A minibinder against a cupin protein from Faecalicoccus pleomorphus

Our target was a cupin domain-containing protein from Faecalicoccus pleomorphus, possibly one domain of it: MEYIQKKEVAIDALPGRGLQRIVGKQSLFDSDQMTVGYALYSKEYGEMEPHSHAEETVIITHSEKGWIEWGDTRDNLSHRCELEEGMVFHIPKGEWHVFRYAEGGCVEIVFIYGQTDQVRPEDK

The starting binder was this 68-residue miniprotein: SEYERELAALLAQMTPEERQELMQRMARAMEIARQLPEGPFSESEELQAMVVHSRMILAEAEARKAKN

Predicted starting complex, target first:
Amino acid sequence: MEYIQKKEVAIDALPGRGLQRIVGKQSLFDSDQMTVGYALYSKEYGEMEPHSHAEETVIITHSEKGWIEWGDTRDNLSHRCELEEGMVFHIPKGEWHVFRYAEGGCVEIVFIYGQTDQVRPEDK
Amino acid sequence: SEYERELAALLAQMTPEERQELMQRMARAMEIARQLPEGPFSESEELQAMVVHSRMILAEAEARKAKN
Repeated sequence: MEYIQKKEVAIDALPGRGLQRIVGKQSLFDSDQMTVGYALYSKEYGEMEPHSHAEETVIITHSEKGWIEWGDTRDNLSHRCELEEGMVFHIPKGEWHVFRYAEGGCVEIVFIYGQTDQVRPEDK
Repeated sequence: SEYERELAALLAQMTPEERQELMQRMARAMEIARQLPEGPFSESEELQAMVVHSRMILAEAEARKAKN
């Protein structure tokens, strides 16, 4: 068994978020079965662009004036939900979504993917 | 674009060593992105990442000066 405190995990700055990869390929704890980590959405990492990708589950660990937008296309995110700590979202493959926050706010999540091969849906 | 203008200004403030560090951080970020379901960065995401990492490198350098 391996363990770590979240605060001891280095943050990798990606466009729109700070990422802490904990479980997965080339992550702190190596796994070929699952990918798990934290993502922090805040102004210091820039504004997030809408995403669509493989199936994901998200657990909200912190929200300061945060919300999620989602929809069928990148340019039509017609749905919105305000975020509270402890909320769980199941995001189907291909559903466009983005986390947002008001000035001075942020959103932090645990993200979970069930596989690590990272093959685009169109290539399978 | 706004990111392009900001990046140019940030790069102008950087030493050769800081620019090398930027390239190393970009390589790591791009490698991480290839392992995520989202896939590789778009052109706009690359610019954004370069701006973010440049800001961080310069801020870290300033913090080291304040300790000395």

The site centred on the target's stretch from D12 to R21, together with Q26, the region from Y45 to H53, and residues near Y113. The binder approached it with its second helix, its third helix and the loop between them. Every structure and binding outcome you will meet here came from a model, and none was measured. Each mutant was made from the best design so far, which I'll call the parent, and all mutations are in the binder.

Checked in silico, the first mutant, E45V with R55L, looked like a weaker binder. Both positions were in helix 3. The binder's E45 had rested against target P15, near the like-charged target E49, while R55 had no lasting contact. Removing a repulsion sounds helpful, but the model could not place this mutant reliably, and neither mutation can be blamed alone.

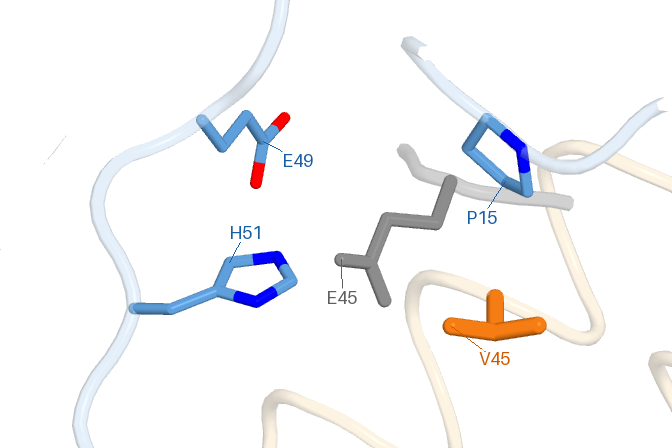
E45V overlaid on the parent's pose near target P15, E49 and H51, with the old side chain gray, the new one orange and target residues blue. These views use one predicted model apiece and draw its polar contacts as dashes; a bond that most other predictions lack is treated as absent in the text.

For Q48Y, also in helix 3, predicted binding trailed the parent's. The glutamine had hydrogen-bonded to the backbone of target E47. With tyrosine the binding mode became uncertain, perhaps because a bulky ring could not stand in for a small amide.

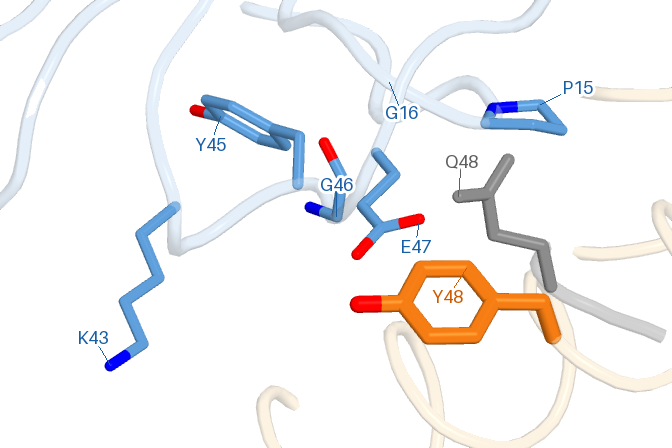
Q48Y with target Y45, G46 and E47.

Following R55A, the modelled complex was less stable, and its arrangement was in doubt. This helix 3 arginine had no persistent partner on the target, so contacts don't explain the result. Still, both mutants lacking it had fared worse.

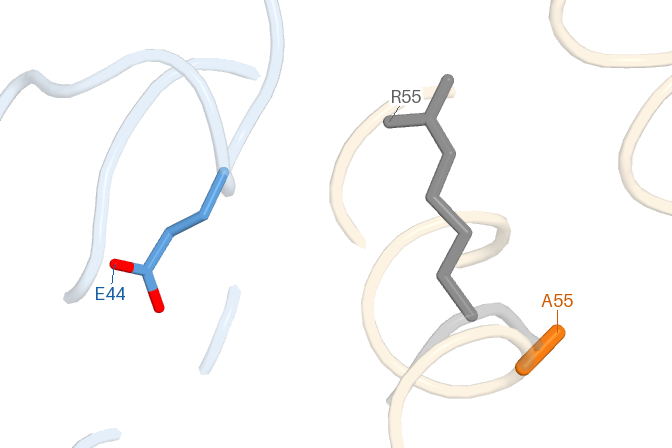
R55A on the parent's pose, near target E44.

In silico, A49K looked like a downgrade. The alanine, in helix 3, had sat against target P15, and the lysine mutant found no dependable pose. A charged side chain was probably a poor match for that nonpolar surface.

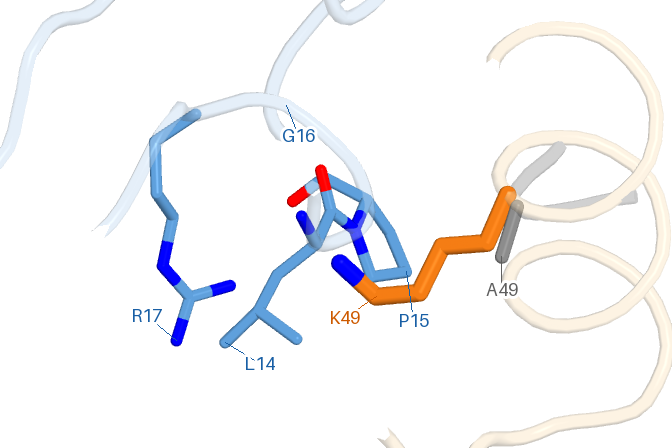
A49K on the parent's pose, beside target L14, P15 and R17.

With P40F and V52K together, computed binding fell behind the parent's. The binder's loop residue P40 had only grazed target R120, whereas V52 in helix 3 had leaned on target Y45. No clear complex emerged. Putting a charge against that ring may have hurt, though the loop also lost a stiff proline.

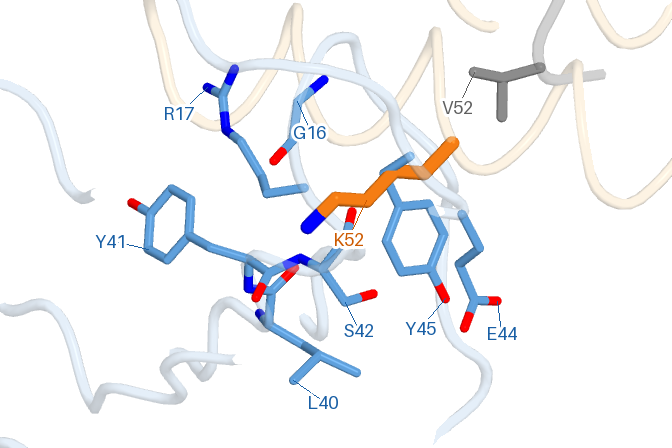
V52K on the parent's pose, near target E44 and Y45.

After E31A and M56K, the complex was predicted to be less stable, with no trustworthy placement. The binder's E31, in helix 2, had just brushed target Q26, but M56, in helix 3, had covered target A13 and Y45. I suspect the loss of that greasy contact, although it wasn't tested separately.

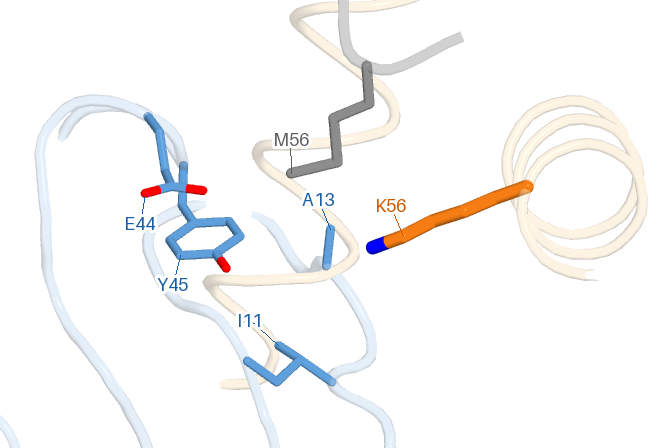
M56K on the parent's pose, near target A13 and Y45.

The pair A29R and E38P came out of the calculation as a poorer binder. In helix 2, A29 had lain at the fringe of target A13 and L14. In the loop, E38 had formed a salt bridge with target R17 and touched target H51 and H53. The mutant's pose was unresolved, and either a crowding arginine or a backbone-constraining proline could have been responsible.

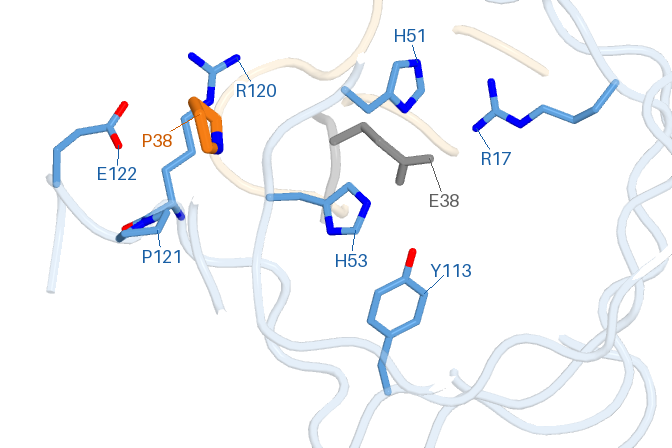
E38P on the parent's pose, with target R17, H51 and H53.

For the loop mutations G39E and S42Y, expected binding was below the parent's. The glycine had made only glancing contact with target R120, and the serine with target E49. The model settled on no pose, and such light contacts say little about why. Larger side chains may have disturbed the loop's shape.

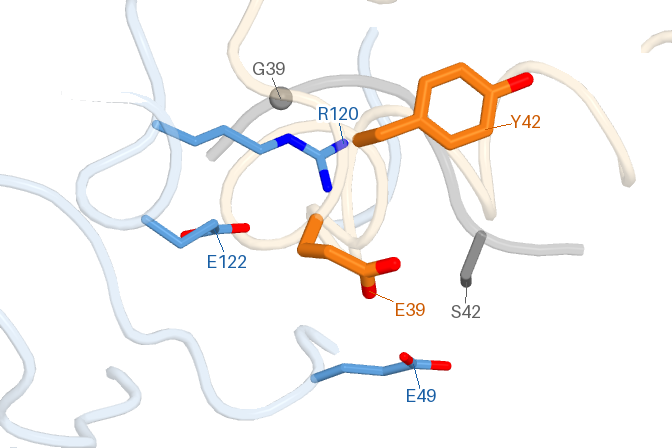
G39E and S42Y on the parent's pose, near target E49, R120 and E122.

Following Q35N and A49Q, the computed complex lost stability and could not be positioned with confidence. The binder's Q35, late in helix 2, had hydrogen-bonded to target R21 and Q26, and through its backbone to target Q118. Asparagine has less reach, while glutamine at 49 brought a polar group to target P15. Either might have been costly.

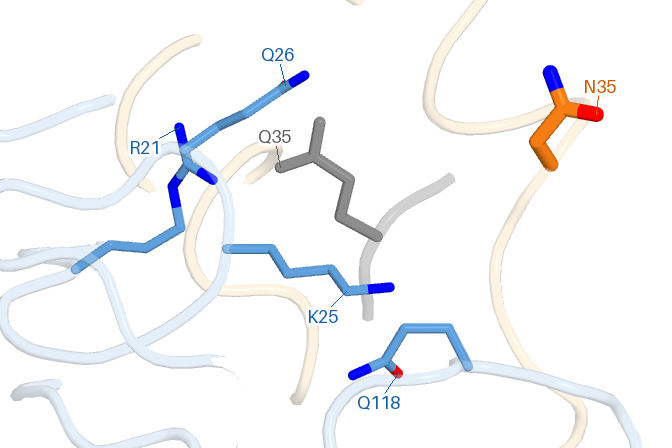
Q35N on the parent's pose, with target R21, Q26 and Q118.

Checked in silico, I32V with E38I looked like a wash. In helix 2, valine kept the isoleucine's contacts with target D12, L14 and R21. In the loop, the new isoleucine still met target H53 but gave up target H51 and the salt bridge to target R17, while the binder's S42 gained a hydrogen bond to target E49. So the salt bridge seemed dispensable, at least in this combination.

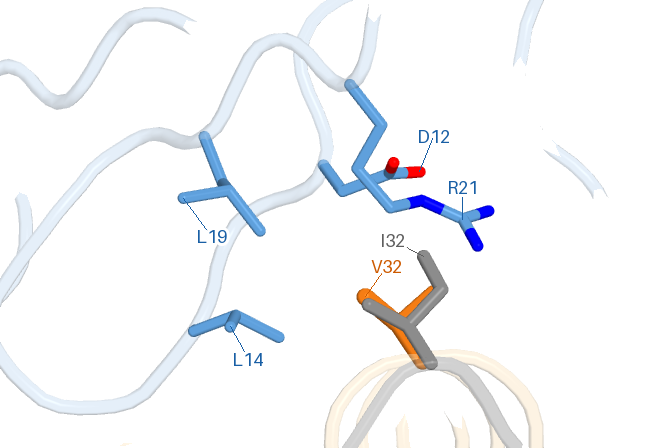
I32V among target D12, L14, L19 and R21.

With A29K and Q35A, both in helix 2, predicted binding lagged the parent's, and the pose was unreliable. Alanine could not supply the glutamine's side-chain contacts with target R21 and Q26. Lysine, meanwhile, put a long, charged chain where alanine had skimmed target A13 and L14. The two effects cannot be separated.

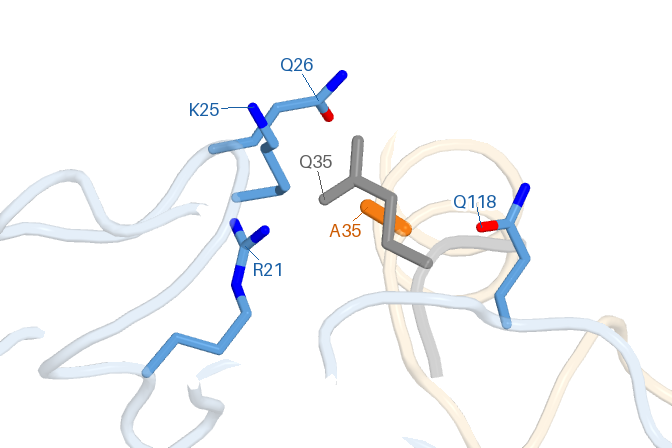
Q35A with target R21, K25 and Q26.

After L36H and V52E, the modelled complex was less stable and had no well-defined geometry. The binder's loop residue L36 had nestled against target L19, and V52 against target Y45. Both mutations made a hydrophobic contact more polar, which plausibly explains the decline.

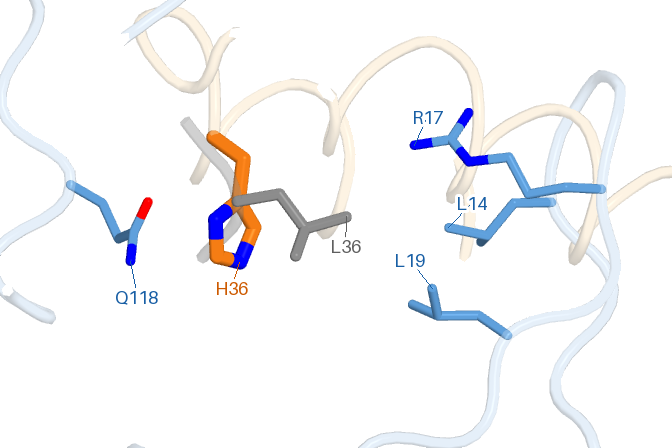
L36H on the parent's pose, near target L14, R17 and L19.

In silico, Q35T with M56Q looked like a step down, without a convincing pose. Threonine is short and branched, and probably could not reach target R21 and Q26 as glutamine had. At binder position 56, an amide replaced the methionine that had lain on target A13 and Y45. Again there were two suspects.

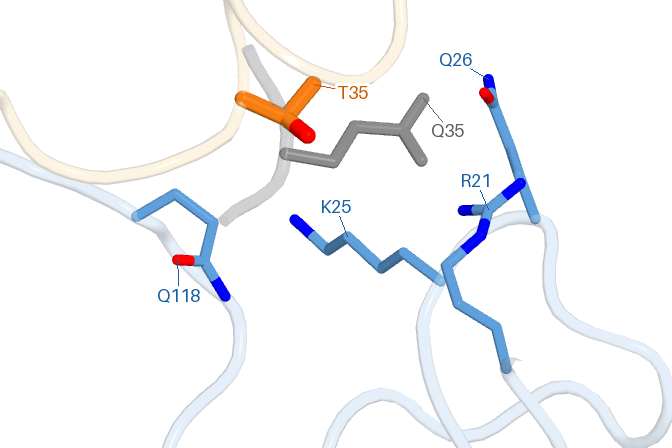
Q35T on the parent's pose, with target R21, K25 and Q26.

For E38K, predicted binding resembled the parent's. Notice that this reversed a charge: the salt bridge to target R17 became a like-charge pairing. Yet lysine lay along target R17, H51 and H53, and the backbones of binder A33 and L36 gained hydrogen bonds to target Q118. Those may have compensated, or charge may matter little here.

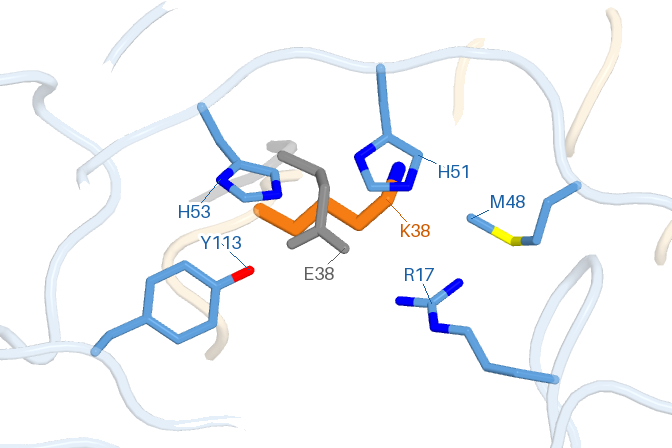
E38K with target R17, H51 and H53.

Following Q48N, the computed complex was about as stable as before. Asparagine preserved the hydrogen bond to the backbone of target E47. Set beside the tyrosine result, this suggested that the amide mattered more than its exact reach. The starting design was still the parent.

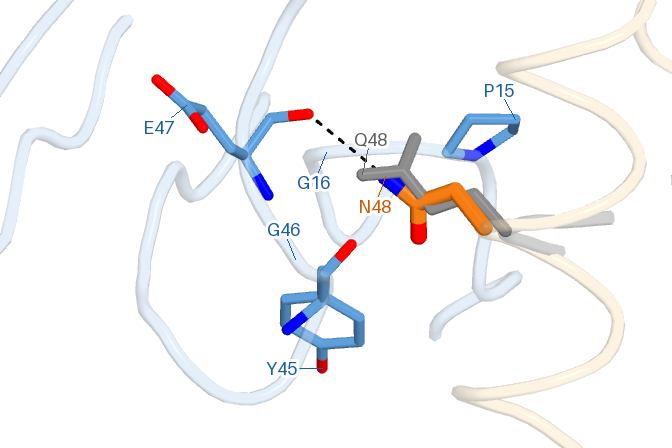
Q48N with target Y45, G46 and E47.

Checked in silico, A33G looked like an upgrade, and it became the parent. The alanine, in helix 2, had no regular target contact, and glycine only brushed target Q118. The binder's L36 gained a backbone hydrogen bond to target Q118, while Q35 lost its bond to target Q26. Glycine may have let the helix end adjust, but that new bond had also appeared with E38K without a net gain, so the contacts are an incomplete explanation.

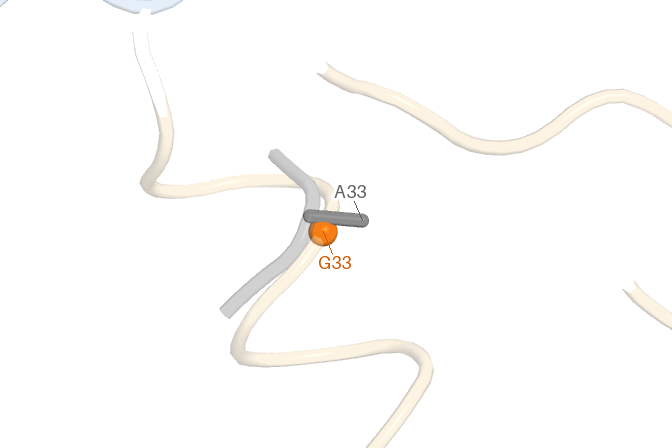
A33G, with no target residue close enough to be drawn.

With Q35Y and S44A, modelled binding was comparable to the new parent's. Tyrosine lay against target K25 and Q26, giving up the hydrogen bonds to target R21 and Q118. Alanine, in helix 3, lost the serine's bond to target E49. Elsewhere, binder P37 met target T116, E45 no longer sat close to target E49, and E38 lost a backbone bond to target R120. Gains and losses apparently balanced, and neither mutation was kept.

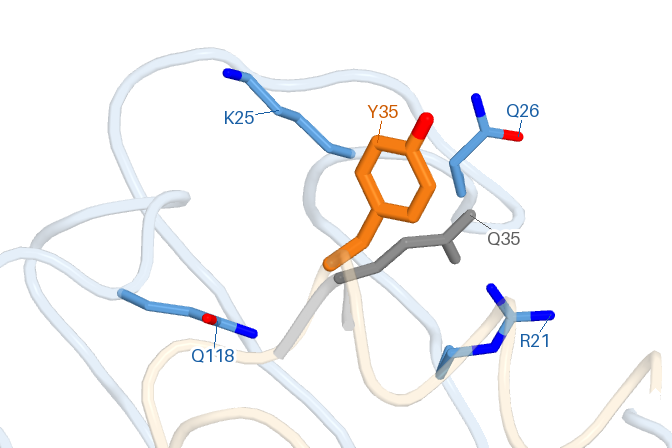
Q35Y with target R21, K25 and Q26.

Following Q35L and G39P, the complex was predicted to be more stable, and both were carried forward. Leucine, like tyrosine, traded hydrogen bonds for contact with target K25 and Q26. Where glycine had skirted target Q118 and R120, proline pressed against target H53 and P121, and may have stiffened the loop. The binder's E38 reached target Y113 and lost its backbone bond to target R120, and a like-charge approach between binder R28 and target R21 disappeared. The credit belongs to the pair.

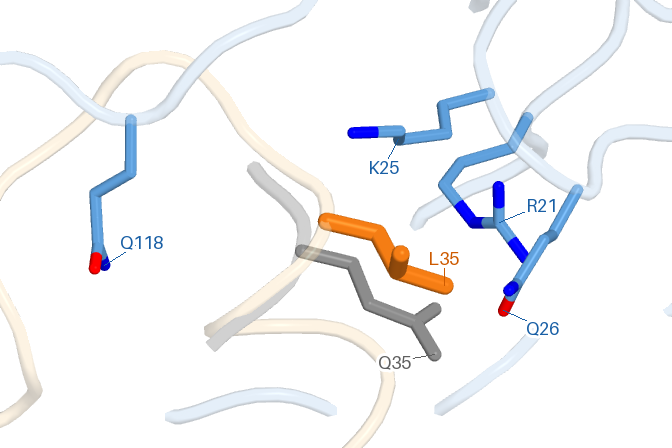
Q35L with target R21, K25 and Q26.

In silico, L35R with A49L looked like an improvement on that parent, and both were kept. Arginine exchanged the leucine's contact with target K25 for one with target R21, stayed against target Q26 and hydrogen-bonded to it. At binder position 49, leucine spread across target A13, L14 and P15, where alanine had met only P15. There was evidently room, so the earlier trouble with lysine probably reflected charge more than size. Neither mutation was tested alone.

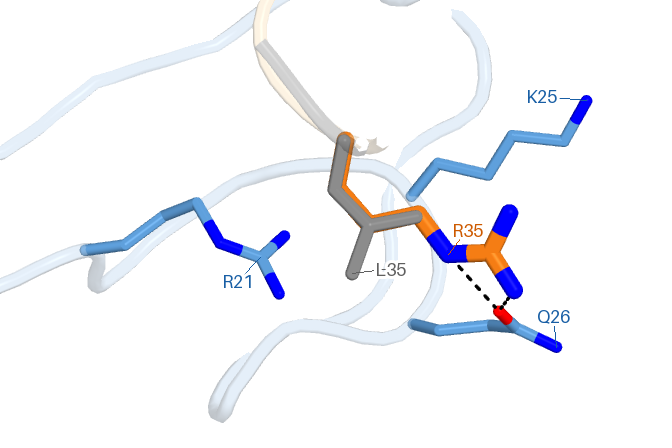
L35R with target R21, K25 and Q26.

That mutant was the best overall, carrying A33G, Q35R, G39P and A49L. Its predicted binding was far better than the starting design's, and its interface was modelled with confidence.

Here is its sequence: SEYERELAALLAQMTPEERQELMQRMARAMEIGRRLPEPPFSESEELQLMVVHSRMILAEAEARKAKN

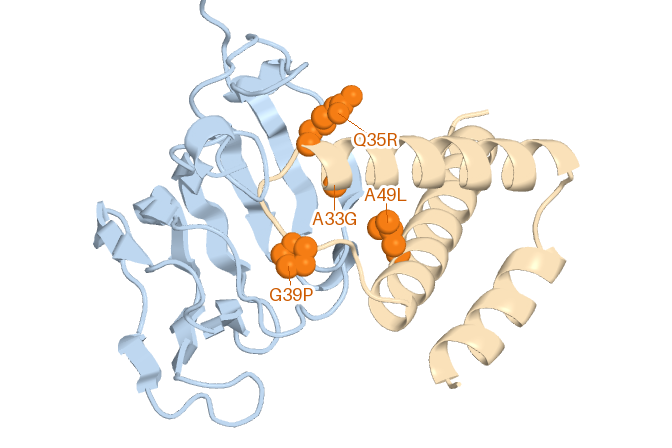
The final complex, with the target pale blue, the binder pale orange and the side chains that differ from the start as orange spheres.

So what does this target want? The predictions favored a hydrophobic binder face over target A13, L14, P15, L19 and Y45, supplied by I32, L36, F41, L49, V52 and M56. Every mutant that put a polar or charged residue at binder position 36, 49, 52 or 56 fared worse, although most carried another mutation too.

Around that face, they favored a small amide at binder position 48 for the backbone of target E47, and a sizeable side chain at 35 to reach target Q26. Arginine, leucine and tyrosine were all accommodated at 35, whereas shorter residues appeared only in poorer double mutants. Glycine was favored at binder position 33, and proline at 39, against target H53, came with a gain. Binder position 38 tolerated either charge. The final model also retained the salt bridge from binder R28 to target D12, binder P37 against target Y113, and the hydrogen bond from binder H53 to the backbone of target A13, though none of those binder residues was varied.

Finally, the predictions argued against tyrosine at binder position 48, against long, positive side chains at 29, which were tried only in pairs, and against removing the binder's R55, even though it made no lasting contact with the target.